Substitutions in a nanobody directed at a TIGR01244 family phosphatase

Target, a TIGR01244 family phosphatase from Gammaproteobacteria: MSNKINIFKISNDYSVAEQIFPEDLTEIKAAGFLAVICNRPDHEEFSQPTADAIADKCKKLGILFYHIPVLNMPIEDESIIKQHLIVKKSDGPVLAYCRSGQRSTVIWHAGLGNKLQIFDK

Starting nanobody (both chains are numbered sequentially): QVQLQESGGGLVQAGGSLRLSCATSTHTDNYPFMAWFRQAPGKEREFVAVLLTLASYTDYANSVKNRFTISRDNAKNTVYLQMNSLKPEDTAVYYCAAAKFPKDPRVAGEYNNWGQGTQVTVSS

All structures and binding outcomes are computational estimates, and none has been measured.

1. Mutant P32V/L52P/L54I/F101L; predicted target binding is greatly diminished. In the parent sequence, binder Pro32 (CDR1), Leu52 and Leu54 (CDR2) all rest against target Val106, while binder Phe101 (CDR3) reaches target Phe8 and Thr105. The mutant cannot be placed reliably on the target. Proline at 52 may distort CDR2, but the four substitutions cannot be judged separately here.

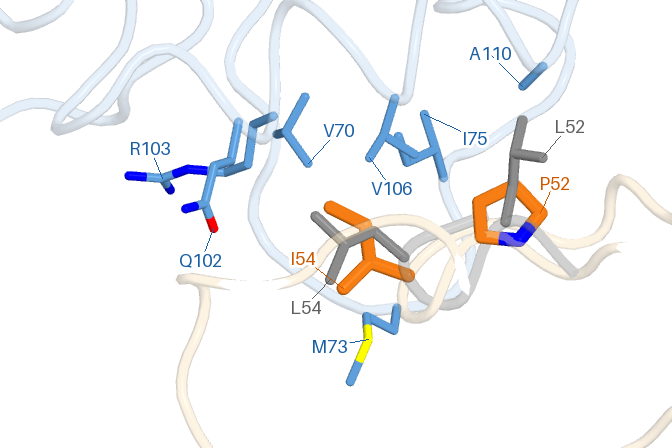
Substitutions L54I and L52P near target Met73, Ile75, Val106 and Ala110, with old side chains gray, new ones orange and target residues blue. Here and below, any dashes link polar atoms that lie close in one sampled model; the description keeps to bonds found in a majority of the models.

2. The result for L54I alone is weaker predicted binding. Binder Leu54 lies against target Met73, Gln102, Arg103 and Val106 and forms a backbone-to-backbone hydrogen bond with target Ile75. Isoleucine keeps that bond and trades the Gln102 contact for packing against Ile75. The two side chains are equally large, so branching nearer the backbone may suit this site less well.

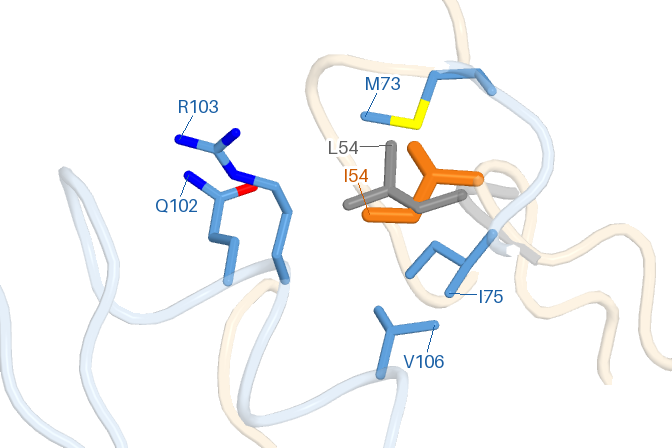
L54I with target Met73, Ile75, Gln102, Arg103 and Val106.

3. With D104G in place, the binder is expected to bind the target less well. Binder Asp104, in CDR3, only grazes target His109, as does glycine. The contacts do not explain the loss, although glycine could loosen the loop.

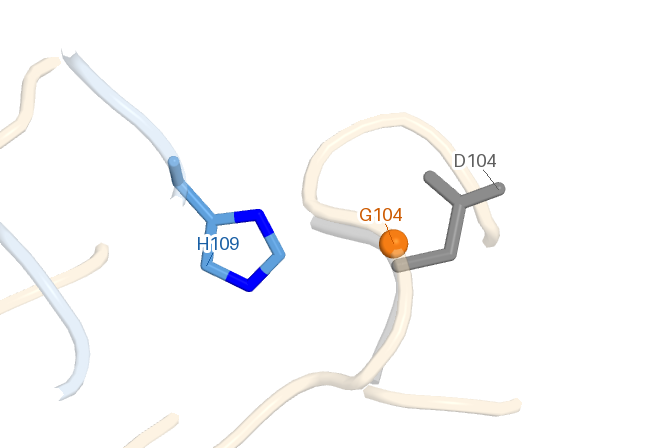
D104G beside target His109.

4. On evaluation, L54S seems to hurt predicted binding severely. Binder Leu54 normally covers the largely nonpolar surface around target Met73 and Val106, and with serine the binding mode becomes uncertain. A small polar side chain probably leaves this surface unfilled. Given the milder loss with isoleucine, both hydrophobic bulk and shape appear to matter.

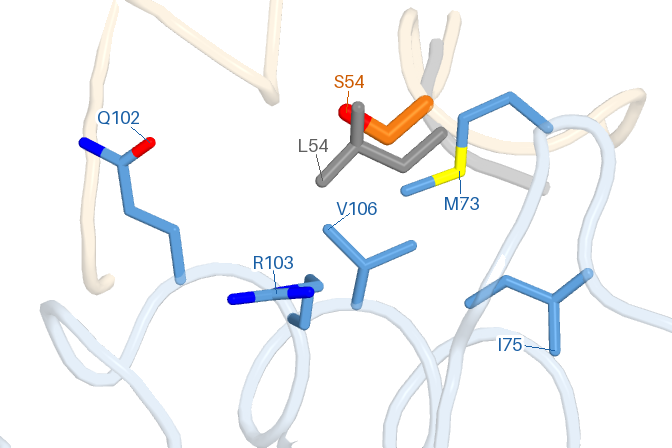
L54S with target Met73, Ile75, Gln102, Arg103 and Val106.

5. In terms of predicted binding, P32R is a large step backward from the parent sequence. The compact ring of binder Pro32 sits against target Gln102 and Val106, whereas the arginine mutant yields no dependable complex. A long, charged side chain may not fit beside this helix, and CDR1 also loses the backbone restraint of proline.

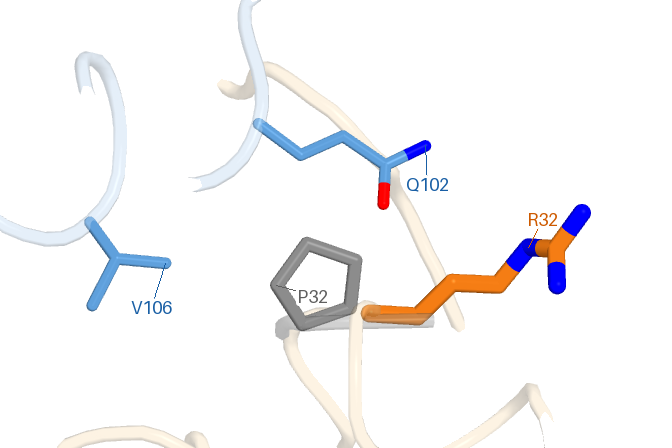
P32R overlaid on the parent pose, with target Gln102 and Val106.

6. Mutant F33S; computed target binding is sharply diminished. Binder Phe33, in CDR1, spans target Thr105, Val106 and His109 on one face of a helix. With serine, no trustworthy arrangement of the two chains emerges, probably because so small a residue cannot replace the broad surface of the aromatic ring.

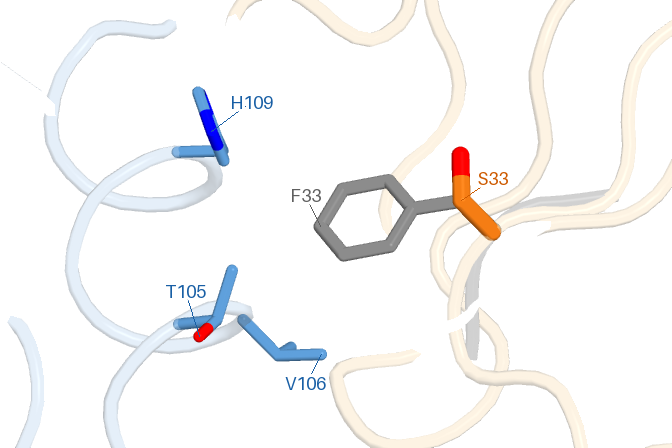
F33S overlaid on the parent pose, with target Thr105, Val106 and His109.

7. The result for D104Y is that predicted binding deteriorates. The marginal contact between binder Asp104 and target His109 disappears, and tyrosine finds no consistent partner. Since both glycine and tyrosine fare worse, aspartate may help indirectly, through loop shape or charge.

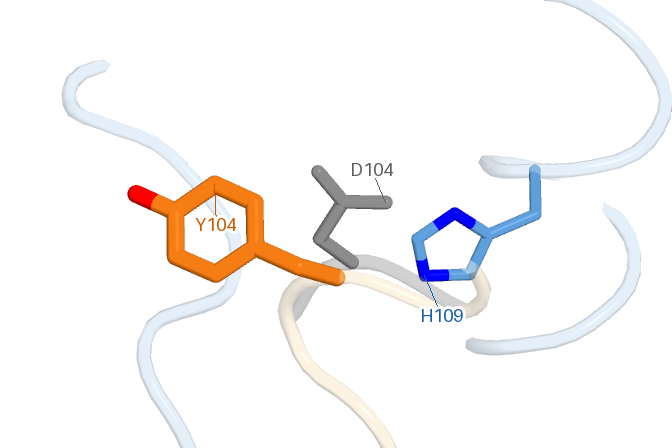
D104Y beside target His109.

8. With N30S, A55S, D104N and N112D in place, the binder is expected to bind far more weakly. Binder residues 30 and 104 still brush target Gln102 and His109, respectively, and binder residue 112 stays clear of the target. In CDR2, binder Ala55 lightly meets target Pro74, Ile75, Ile80, Val106 and Ala110, and serine loses only Ile80. A hydroxyl may be unwelcome among these nonpolar groups, but the small contact changes neither explain so large a loss nor single out a substitution.

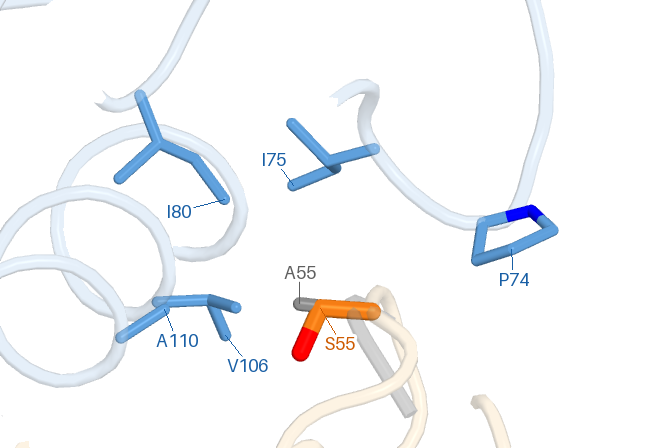
A55S with target Pro74, Ile75, Ile80, Val106 and Ala110.

9. On evaluation, F101L seems to help predicted binding. Leucine retains the contacts of binder Phe101 with target Phe8, Gly101, Gln102 and Thr105 and gives up those with Val16 and Ser100. Elsewhere, the backbone of binder Lys103 gains a hydrogen bond to target His109, and binder Leu54 loses touch with target Gln102. The smaller side chain may let CDR3 settle more favorably against the helix. This mutant becomes the parent sequence.

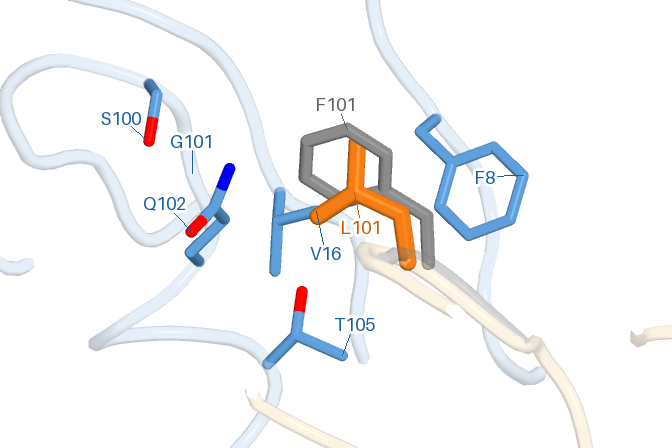
F101L with target Phe8, Val16, Ser100, Gly101, Gln102 and Thr105.

10. In terms of predicted binding, P32S/L54N/S56M/L101F falls far below the parent sequence. The mutant has no well-defined position on the target. It puts polar side chains at binder positions 32 and 54, both of which meet target Val106, enlarges binder Ser56 near target Pro74, and restores binder Phe101. Lost nonpolar packing is a plausible cause, though no individual share can be assigned.

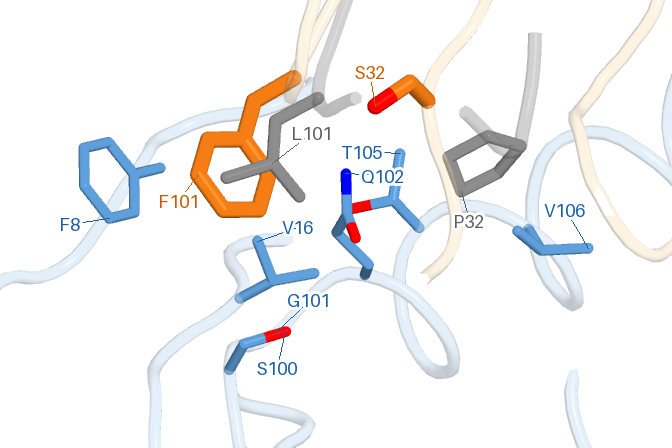
L101F and P32S with target Phe8, Gln102, Thr105 and Val106.

11. Mutant Y57H; modelled target binding is enhanced. In the parent sequence, binder Tyr57 (CDR2) lies against target Ala110, Gly113 and Lys115 but lacks the hydrogen bond to target Asp77 that it made in the starting design. Histidine restores this bond, keeps Ala110 and Lys115, and exchanges Gly113 for Leu116. Binder Ser56 also comes to rest against target Pro74. The shorter ring may be better placed to donate a hydrogen bond to the carboxylate while still packing. Y57H is carried forward.

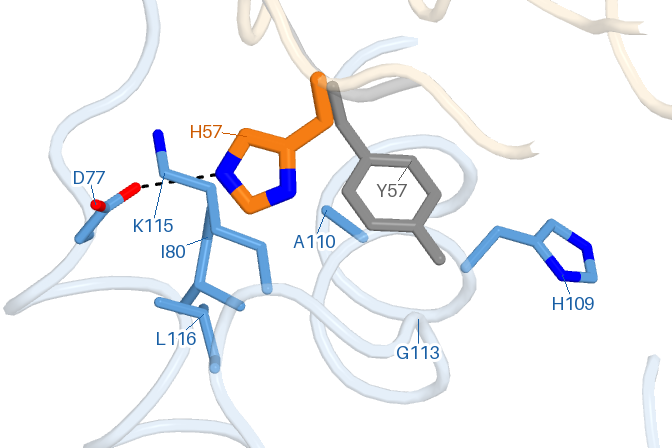
Y57H with target Asp77, Ala110, Gly113, Lys115 and Leu116.

12. The result for A55M is a steep decline in predicted binding. Binder Ala55 is loosely surrounded by target Pro74, Ile75, Ile80, Val106 and Ala110, and the methionine mutant cannot be positioned with any certainty. Methionine matches the nonpolar character of the site, so lack of room is the likelier problem.

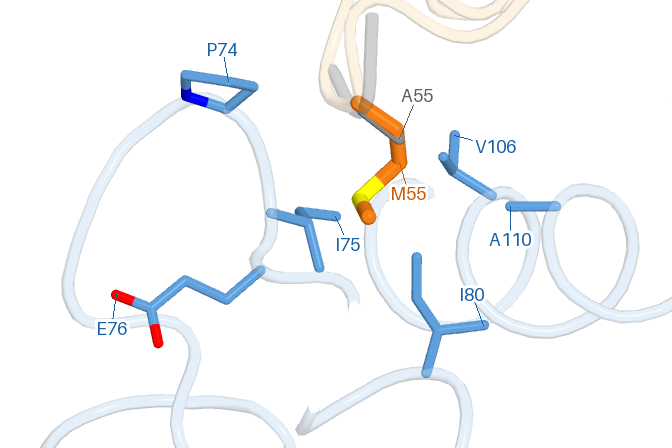
A55M overlaid on the parent pose, with target Pro74, Ile75, Ile80, Val106 and Ala110.

13. With P105G in place, the binder is expected to bind much less well. Binder Pro105, in CDR3, leans against target His109, and with glycine the modelled complex is unreliable. Removing the ring takes away both a packing surface and a restraint on the loop, which may unsettle the nearby backbone hydrogen bonds from binder Pro102 and Lys103 to the same histidine.

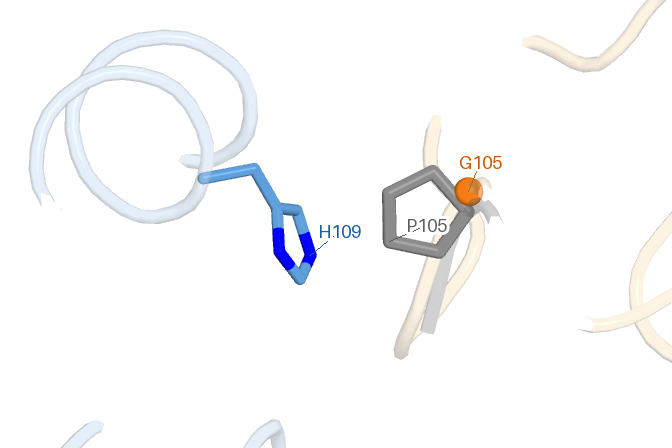
P105G overlaid on the parent pose, with target His109.

14. On evaluation, K103F seems to hurt predicted binding greatly. Binder Lys103 contacts target Ile10 and hydrogen-bonds through its backbone to target His109. Phenylalanine keeps both interactions and extends along the target strand to Phe8 and Lys9. The contacts therefore do not explain the result, and touching more of the target is no guarantee of a gain.

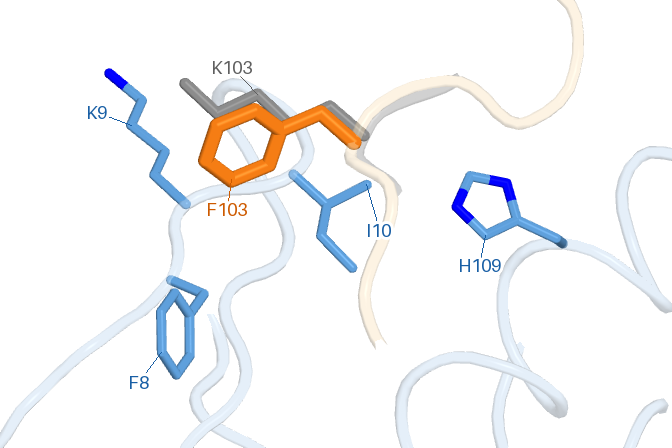
K103F with target Phe8, Lys9, Ile10 and His109.

15. In terms of predicted binding, N30D/D59Q/V107R/G109E is an improvement over the parent sequence. Binder Asp59 (CDR2) has no lasting contact with the target, whereas glutamine hydrogen-bonds to the backbone of target His109 and lies against target Gly113. Its longer side chain carries an amide that, unlike a carboxylate, can donate to a backbone carbonyl. Binder residue 30 still only grazes target Gln102, and binder residues 107 and 109 remain off the interface. D59Q offers the most visible explanation, but it is not tested alone. All four substitutions enter the parent sequence.

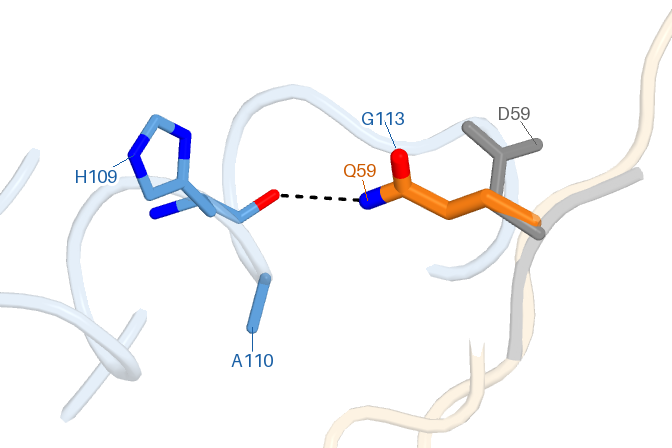
D59Q with target His109, Ala110 and Gly113.

16. Mutant H57Y/Q59D/K100G/L101F; predicted target binding is greatly diminished. Three substitutions restore starting residues at binder positions that meet target Asp77, His109 and Phe8. The fourth removes the side chain of binder Lys100 (CDR3), which lies against target Gln102. No credible binding geometry results. The reversions probably surrender earlier gains and glycine may loosen CDR3, but these effects cannot be separated.

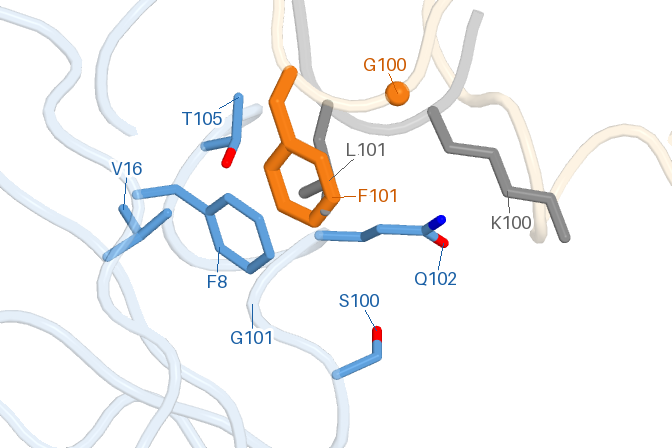
L101F and K100G with target Phe8, Gly101, Gln102 and Thr105.

17. The result for P32R, now made in the updated parent sequence, is far weaker predicted binding. Binder Pro32 still meets target Gln102 and Val106, and arginine again leaves the placement of the binder in doubt. The gains elsewhere do not compensate, which is consistent with a need for a compact, rigid residue here.

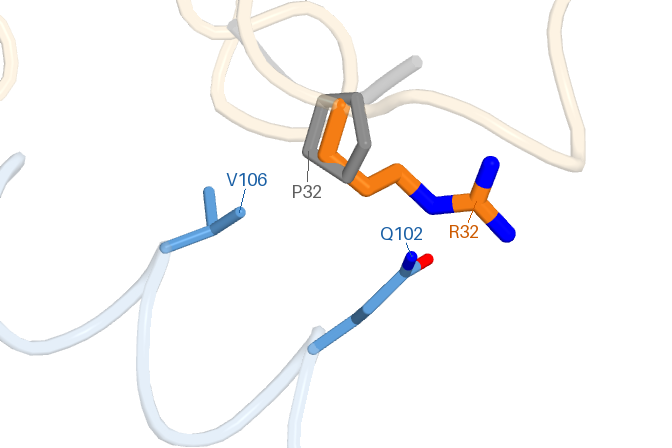
P32R with target Gln102 and Val106.

18. With L101I in place, the binder is expected to bind about as well as the parent sequence. Like binder Leu101, isoleucine contacts target Phe8, Gly101, Gln102 and Thr105. This site appears to tolerate either branching pattern, unlike binder position 54. The parent sequence keeps leucine.

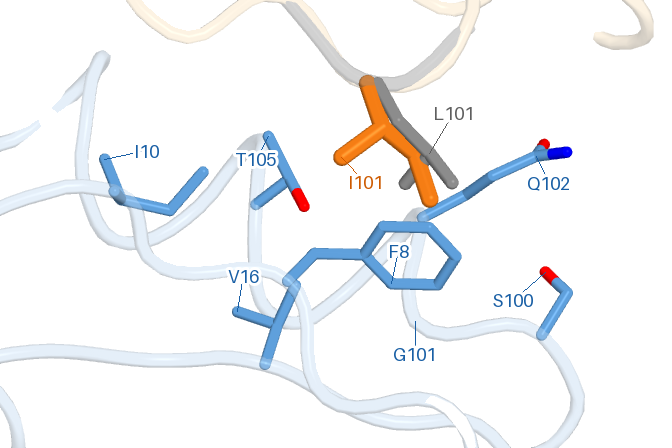
L101I with target Phe8, Gly101, Gln102 and Thr105.

The best design overall is mutant 15, which carries N30D, Y57H, D59Q, F101L, V107R and G109E. Its interface is modelled with confidence, and it is predicted to bind far better than the starting nanobody.

Final sequence: QVQLQESGGGLVQAGGSLRLSCATSTHTDDYPFMAWFRQAPGKEREFVAVLLTLASHTQYANSVKNRFTISRDNAKNTVYLQMNSLKPEDTAVYYCAAAKLPKDPRRAEEYNNWGQGTQVTVSS

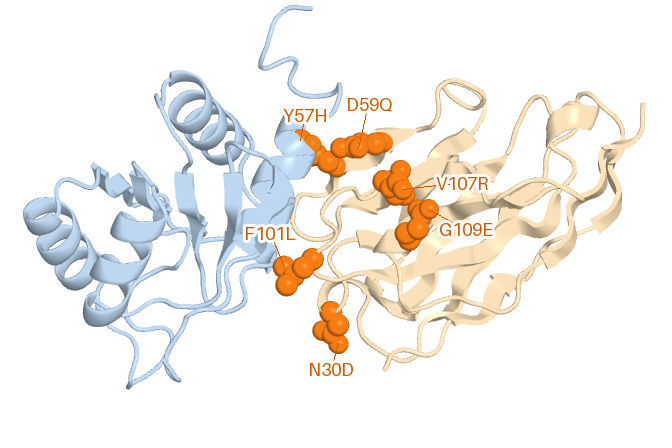
The final complex, with the target pale blue, the binder pale orange and side chains that differ from the start as orange spheres.

The predictions favor a binder that covers the target helix from Gln102 to Ala110 with closely fitting nonpolar side chains. Binder Pro32, Phe33, Leu52 and Leu54 converge on target Val106, and Leu54 also pairs its backbone with target Ile75. Binder position 55 appears to need a small residue such as alanine, while position 101 does best with leucine or isoleucine beside target Phe8. Target His109 is the other focus, receiving backbone hydrogen bonds from binder Pro102 and Lys103 and packing from binder Pro105. Toward the edge, the predictions favor histidine at binder position 57 to reach target Asp77 and, less certainly, glutamine at 59 to reach the backbone of target His109.

Among binder substitutions, the predictions argue against arginine at 32, serine at 33 or 54, isoleucine at 54, methionine at 55 and glycine at 105. They also favor keeping binder Lys103 and Asp104, even though the contacts alone do not show why.